The surface of the target that this binder covers is a stretch of helix studded with charge. Lysines and glutamates crowd it, and a few nonpolar and aromatic side chains sit among them. The target is a coiled coil domain-containing protein from a Saprospirales bacterium, and the binder is a nanobody, a single antibody domain that makes contact mainly through three loops, CDR1, CDR2 and CDR3. Every structure and every binding outcome described here was computed by a model; none was measured.

Target sequence: MDRDEFKSKAKKQINELFDRIEELEKKQEEVKHTADKKYEEQLKKLKEEKSMLKKRYEELEDVAEERWDEARDAFNKSADSFQKGFNELASIVRL

Starting nanobody sequence: QVQLQESGGGLVQPGGSLRLSCAASGRNFSLYTMSWFRQAPGKEREFVATAGSSSGRTFYADSVQGRFTVSRDNAKNTVYLQMNSLKPEDTAVYYCAIGLGIRDESDMDYWGQGTQVTVSS

Modelled complex:
Amino acid sequence: MDRDEFKSKAKKQINELFDRIEELEKKQEEVKHTADKKYEEQLKKLKEEKSMLKKRYEELEDVAEERWDEARDAFNKSADSFQKGFNELASIVRL
Amino acid sequence: QVQLQESGGGLVQPGGSLRLSCAASGRNFSLYTMSWFRQAPGKEREFVATAGSSSGRTFYADSVQGRFTVSRDNAKNTVYLQMNSLKPEDTAVYYCAIGLGIRDESDMDYWGQGTQVTVSS
Repeated sequence: MDRDEFKSKAKKQINELFDRIEELEKKQEEVKHTADKKYEEQLKKLKEEKSMLKKRYEELEDVAEERWDEARDAFNKSADSFQKGFNELASIVRL
Repeated sequence: QVQLQESGGGLVQPGGSLRLSCAASGRNFSLYTMSWFRQAPGKEREFVATAGSSSGRTFYADSVQGRFTVSRDNAKNTVYLQMNSLKPEDTAVYYCAIGLGIRDESDMDYWGQGTQVTVSS
């Protein structure tokens, strides 16, 4: 997979992942009365992972050719971590 | 360097309409949420509307639901706010913001300078 093709797929993947957390935040705002401390702690952790994933994607756009494989692998690892974190958060709120 | 430039503000009569635009430059913002906040004199800045990052989802404060429509054009890095049925209480400086959150200004990474909207007879 060439570099431009990977960036395009990564952009689509990160957009989908971020949309899922936006949807979850909207649902939590609608039922805020039942806020759970465990949920809030996990949501904070997931927002940190979201920030890291955004940073990894930005590195893909600017990285030098000789560091491409490292940046690609870091992005993939961060995307997997975010997905796992989201699944944990969704289980807390029964999504 | 990231820069956000709002435009489209002005003076309008109650019941009127305005369309705000915010053009962003300096990077690709397709992964970010694009939002509008507003601040009336003597009040805290408050959430107005957000265009989500991927699915076309939109989010609104209760006070503007049904009257305002937020949209974005990722090819132009631009977010819009169509404001219909304007009321005097909509008078404020309107700010565009770009970040990862929906309603919390602390989640926003970039802010514009603001554009004045005045609704008065």

Residues are numbered sequentially along each chain, not by an antibody scheme. On the target, the surface in question runs through K11, I14, N15, F18, D19, E22, E23, E25, K26 and E29 on one stretch, and K47, K50, S51, K54, Y57 and E58 on another. The starting nanobody could not be placed there with confidence, so it offered no reliable contacts for comparison. Each design below was built on the best one so far, called the baseline.

The first design carried two CDR2 mutations, S54→H and R57→H. It was predicted to bind better than the starting nanobody, and both mutations were carried forward. In the modelled complex, the binder's H54 rested against the target's N15 and hydrogen-bonded to D19, while H57 lay against E22 and E23. A likely reason is that histidine gave position 54 a larger polar ring than serine could, though the pair was not separated.

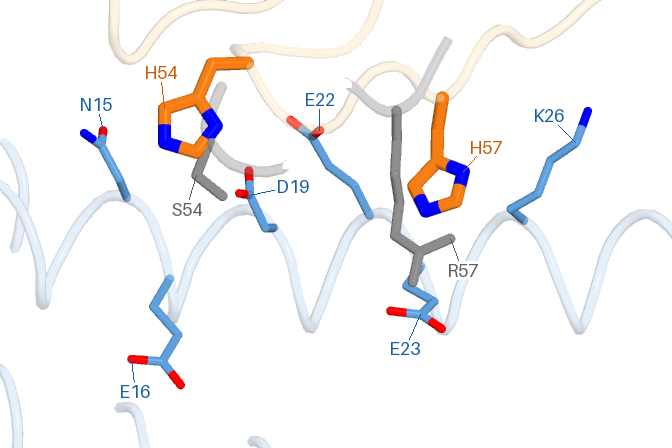
S54→H and R57→H on the binder, old side chains in gray and new ones in orange, with the target's N15, E16, D19, E22, E23 and K26 in blue. These views use one predicted model apiece and draw its polar contacts as dashes; some don't hold up in repeat predictions, and the text doesn't count them.

The next design combined T33→H in CDR1 with S55→N in CDR2. With the two together, the interaction was predicted to be badly undermined, and the baseline stayed as it was. The binder's T33 had made only slight contact with the target's E22. S55 had done more: its backbone hydrogen-bonded to D19, and it also touched D19 and hydrogen-bonded to E22. The variant had no reliable placement. Asparagine is polar too, so perhaps its extra bulk was at fault, but the larger histidine at 33 may equally have been.

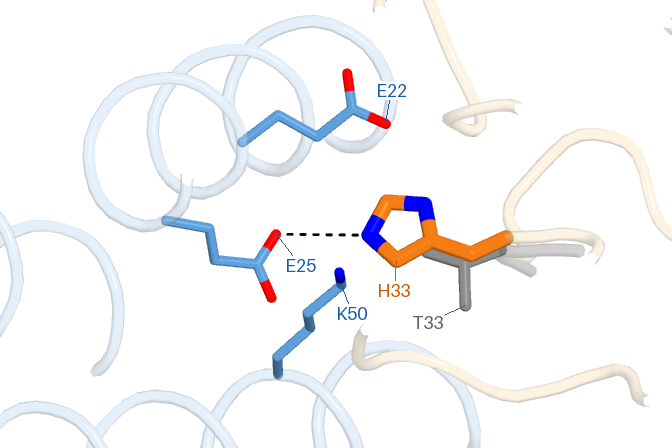
T33→H on the binder, with the target's E22, E25 and K50.

Then came a single CDR2 mutation, F59→Q. Against the target, this variant was expected to perform far worse than the baseline, which was kept. The binder's F59 had lain against the target's E25 and K26, and with glutamine the model found no dependable pose. Since nothing else changed, the loss belongs to this position. Glutamine is polar and lacks the aromatic ring, which probably left it a poor stand-in for a broad nonpolar surface.

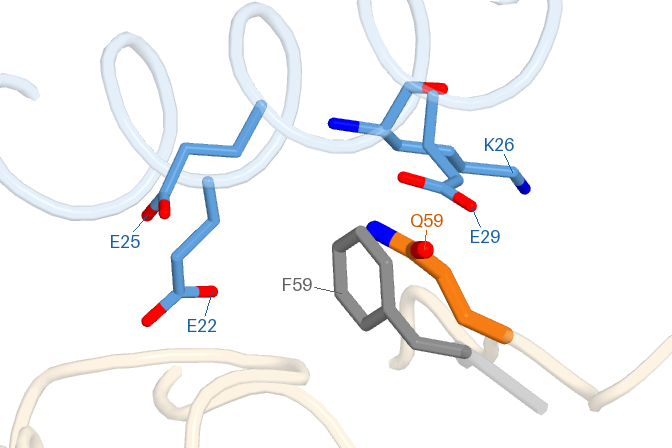
F59→Q on the binder, with the target's E22, E25, K26 and E29.

Another single mutation, L100→I, fell in CDR3. It was predicted to increase the binder's affinity for the target, and it joined the baseline. The contacts at this position read the same before and after: a backbone hydrogen bond to the target's K50, and side-chain contact with K50, S51 and K54. One difference appeared elsewhere, where the binder's R27 no longer sat close to the like-charged K54. That may have eased some repulsion, but the contacts do not fully explain the gain.

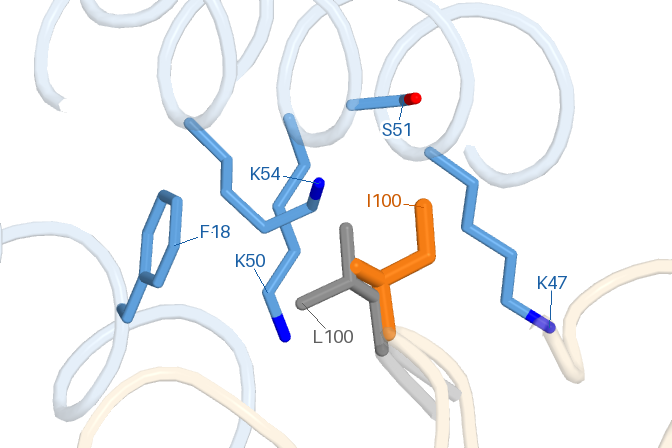
L100→I on the binder, with the target's F18, K47, K50, S51 and K54.

Y32→I in CDR1 was paired with G52→A in CDR2. This design was predicted to bind far more loosely, so neither mutation was kept. The binder's Y32 had hydrogen-bonded to the target's K54 and E58 and lain against K54, whereas G52 had only grazed E22. No trustworthy pose remained. Isoleucine cannot make a side-chain hydrogen bond, which may account for much of the loss, although the added methyl group at 52 was not tested apart from it.

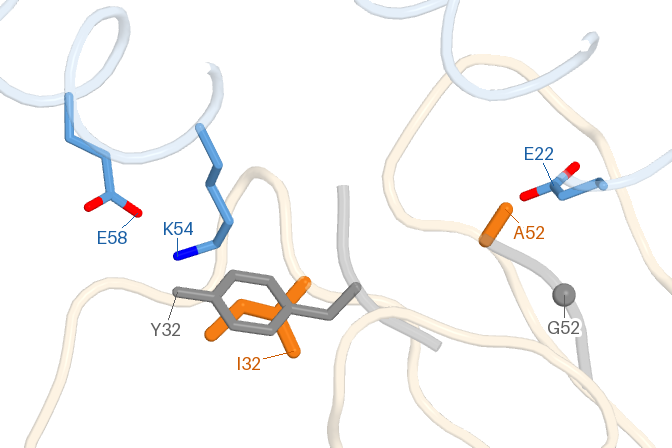
Y32→I and G52→A on the binder, with the target's E22, K54 and E58.

The following design joined H54→S in CDR2 to I102→A in CDR3. Its computed ranking fell far below the baseline, which did not change. The binder's H54 had been in contact with the target's N15 and D19, with a hydrogen bond to D19, and I102 had rested on E25. Both replacements are smaller, so a loss of contact area is a reasonable guess, but the model gave no settled pose to confirm it or to divide the blame.

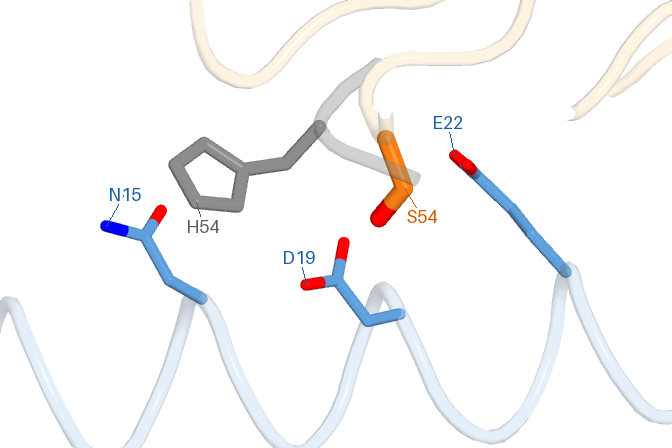
H54→S on the binder, with the variant laid onto the earlier design's pose, near the target's N15, D19 and E22.

H54→S appeared again, this time beside S53→G, also in CDR2. The interaction was again predicted to be severely undermined, and the baseline held. The binder's S53 had bonded to the target's E22 twice over, through its backbone and through its side chain, while H54 had engaged N15 and D19. Glycine has no side chain with which to replace the second of those bonds, and serine is smaller than histidine. Either change could have contributed to the missing pose.

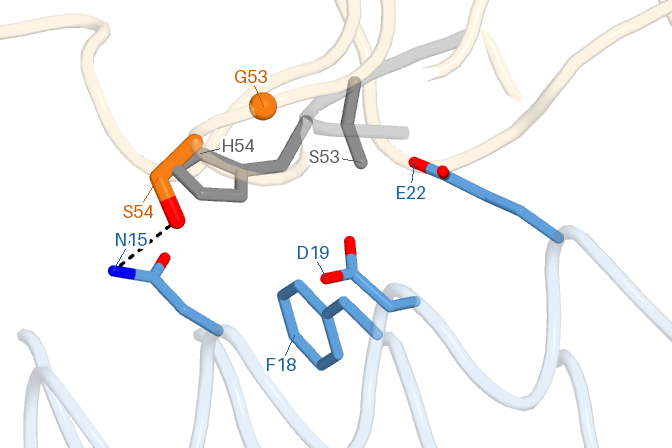
S53→G and H54→S on the binder, with the target's N15, F18, D19 and E22.

Three mutations came together next: H54→Y and S55→T in CDR2, and R103→S in CDR3. Against the target, the variant was predicted to perform far worse than the baseline, and none of the three was retained. The binder's H54 and S55 had both engaged D19, S55 had also bonded to E22, and R103 had formed a salt bridge with the target's E29. Serine carries no charge, so that salt bridge could not survive. How much the two CDR2 changes added is unknown, because the model could not place the variant confidently.

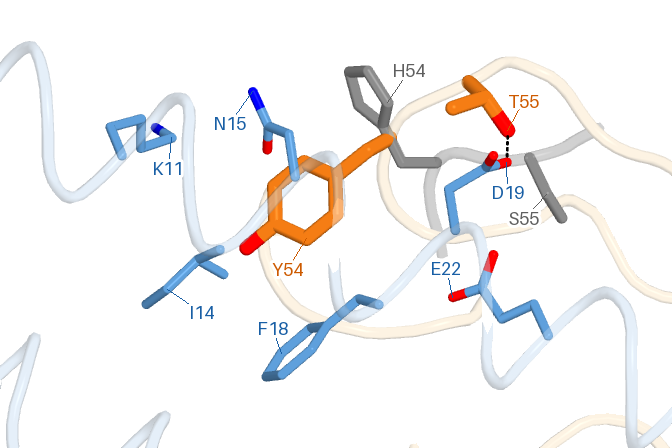
H54→Y and S55→T on the binder, with the target's K11, I14, N15, F18, D19 and E22.

Y32→W in CDR1 was then combined with R103→K in CDR3. The pair was predicted to decrease the binder's affinity by a large margin, and the baseline was left alone. Tryptophan kept an aromatic ring at 32 but lost the tyrosine's hydroxyl, which may matter where Y32 had hydrogen-bonded to the target's K54 and E58. Lysine kept the positive charge that R103 had set against E29, so charge loss cannot explain this result. No reliable pose showed which change did the harm.

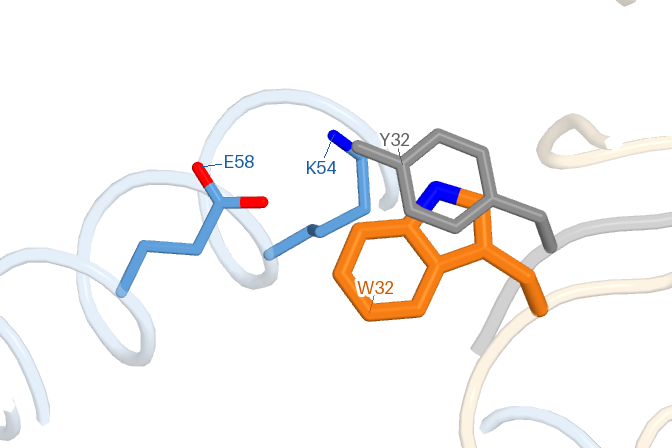
Y32→W on the binder, with the target's K54 and E58.

The next design held R27→K in CDR1, T58→V in CDR2 and R103→Q in CDR3. It was predicted to bind more loosely than the baseline, which stood. This time the model did give contacts. The binder's R27 had paired with the target's E58, and K27 only brushed it. T58 had made a backbone hydrogen bond to K26, and V58 made no steady contact. Q103 still touched E29, but without a salt bridge. Elsewhere, L31 lost F18, S55 lost its hydrogen bond to E22 and H57 lost E22, while F59 gained contact with E22 and D107 came near the like-charged E25. Weaker charge pairing is a plausible part of the cause, shared among three mutations.

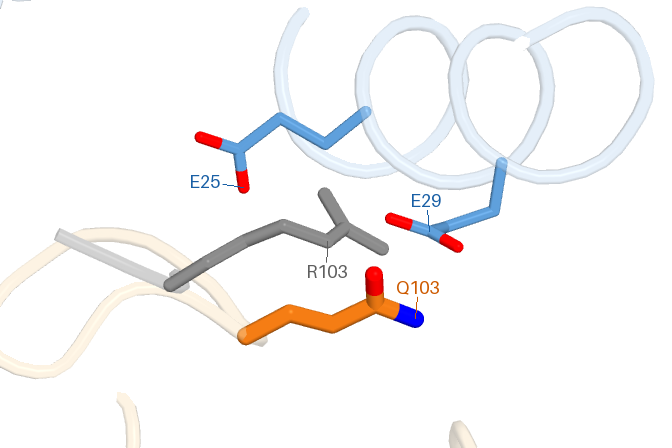
R103→Q on the binder, with the target's E25 and E29.

Another triple followed: H54→L in CDR2, with I102→G and D109→N in CDR3. By the model's estimate it was far worse than the baseline, and nothing was carried forward. The binder's H54 had hydrogen-bonded to the target's D19, I102 had rested on E25, and D109 had come only marginally near K54. Leucine has no polar group to offer D19, and glycine has no side chain to cover E25. Both losses fit the outcome, though neither was isolated and no firm pose was found.

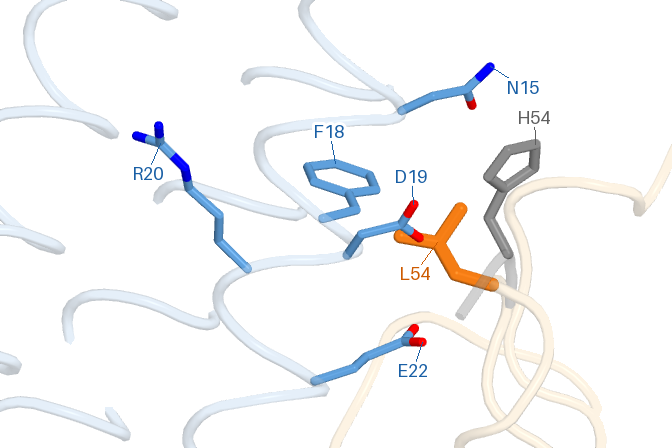
H54→L on the binder, with the variant laid onto the earlier design's pose, near the target's N15, F18, D19, R20 and E22.

S53→A and F59→L, both in CDR2, made up the next design. Together they were predicted to undermine the interaction heavily, and the baseline remained. Alanine could not make the side-chain hydrogen bond that the binder's S53 had made to the target's E22. Leucine stayed nonpolar at 59 but gave up the aromatic ring that had lain over E25 and K26. Either loss might have mattered, and the model offered no dependable pose to tell them apart.

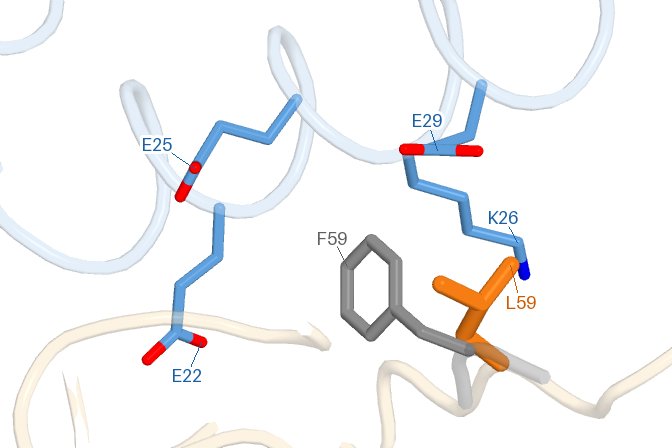
F59→L on the binder, with the target's E22, E25, K26 and E29.

G52→A in CDR2 returned, now with I100→P in CDR3. Against the target, the variant was predicted to perform far worse than the baseline, and both mutations were dropped. The binder's I100 had given a backbone hydrogen bond to the target's K50 and touched K50, S51 and K54. Proline is rigid and has no backbone N–H, so it may have disturbed the loop. Still, G52→A was present too, and the pose was unreliable.

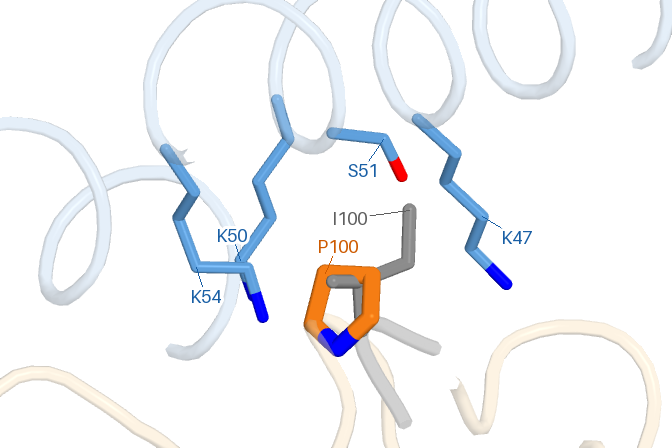
I100→P on the binder, with the target's K47, K50, S51 and K54.

L31→R in CDR1 was made alone. It was predicted to decrease the binder's affinity greatly, and L31 stayed in the baseline. That leucine had sat against the target's I14, F18 and Y57, the most nonpolar patch of this surface. With arginine, no confident placement was found. A charged side chain probably suits such a patch poorly, and here no second mutation clouds the comparison.

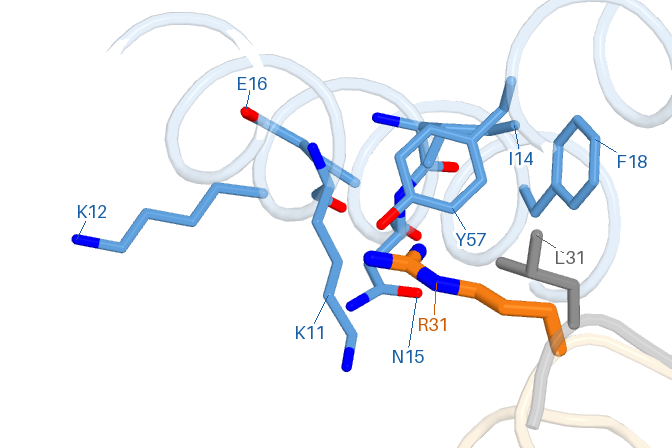
L31→R on the binder, with the variant laid onto the earlier design's pose, near the target's K11, K12, I14, N15, E16, F18 and Y57.

H54→N in CDR2 was also tested alone. This design was predicted to bind the target more loosely, and the baseline kept H54. The histidine's contacts with the target's N15 and D19 disappeared, and N54 did no more than skim E16. The neighboring H57 also lost its contact with E22. Asparagine is polar but smaller and has no ring, so polarity alone was apparently not enough.

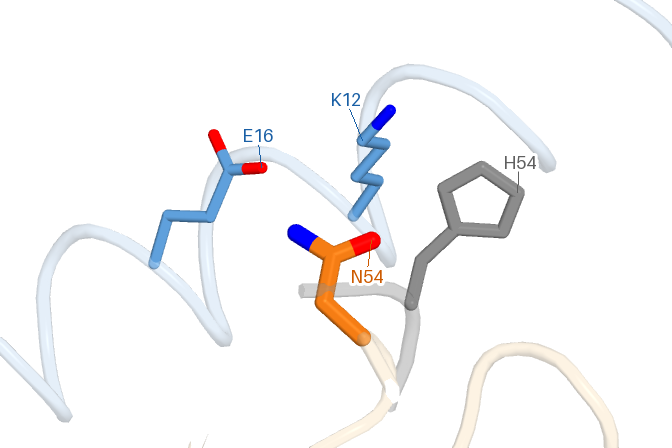
H54→N on the binder, with the old binder laid onto the new pose, near the target's K12 and E16.

Three mutations were combined in the next design: R27→H and S30→D in CDR1, and H57→Y in CDR2. It was predicted to bind far better than the baseline, and all three were carried forward. The binder's H27 exchanged a salt bridge with the target's E58 for a hydrogen bond. D30 formed a salt bridge with K11, where S30 had made no steady contact. Y57 covered E22, E23 and K26, just as H57 had. Meanwhile, I100 gained contact with K47 and lost S51. The new pairing of opposite charges is the clearest gain, but the three mutations were never separated.

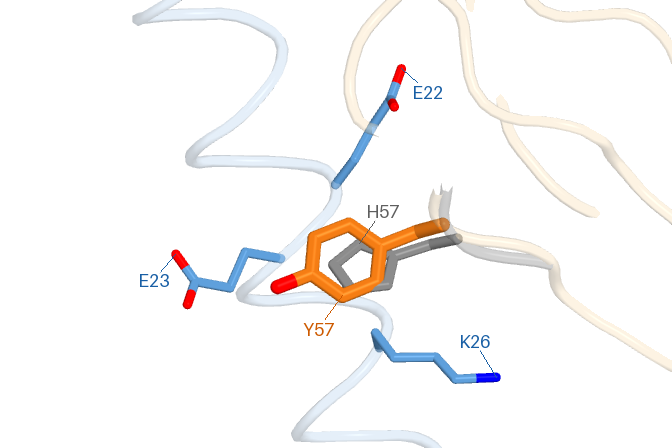
H57→Y on the binder, with the target's E22, E23 and K26.

That design ended the series as its best. It was predicted to bind far better than the starting nanobody, this time with a confident interface, and it differed from the start by R27→H, S30→D, S54→H, R57→Y and L100→I.

Final nanobody sequence: QVQLQESGGGLVQPGGSLRLSCAASGHNFDLYTMSWFRQAPGKEREFVATAGSHSGYTFYADSVQGRFTVSRDNAKNTVYLQMNSLKPEDTAVYYCAIGIGIRDESDMDYWGQGTQVTVSS

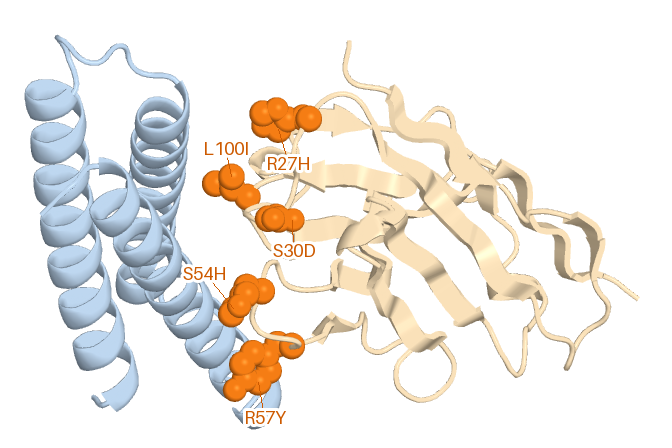
The whole final complex, with the target in pale blue, the binder in pale orange, and the side chains that differ from the start as orange spheres.

What this target wants, according to the predictions, is a nonpolar anchor surrounded by well-matched polar and charged contacts. The firmest lessons come from mutations made alone. Position 31 favored leucine against the target's I14, F18 and Y57, and arginine there was strongly disfavored. Position 59 favored phenylalanine over E25 and K26, and glutamine was a poor substitute; leucine also failed, but alongside another mutation. Position 54 favored histidine beside N15 and D19 over asparagine, while serine, tyrosine and leucine fell short only in combinations. At position 100, isoleucine was preferred to leucine, for reasons the contacts leave partly open, and proline is best avoided with less certainty.

Other lessons are more tentative. Y32, S53 and S55 supplied hydrogen bonds to the target's K54, E22 and D19, and every design that altered them fared far worse, always with another mutation present. I102 covered E25, and cutting it down to alanine or glycine accompanied large losses. R103 faced E25 and E29, and no replacement, even lysine, came in a successful design. An acidic residue at 30 to meet K11, histidine at 27 near E58 and tyrosine at 57 arrived together in the strongest design, so they are best kept as a set until tested singly. In general, the predictions favor acidic side chains opposite the target's lysines, basic or hydrogen-bonding ones opposite its glutamates, and caution about placing charge on its small nonpolar patch.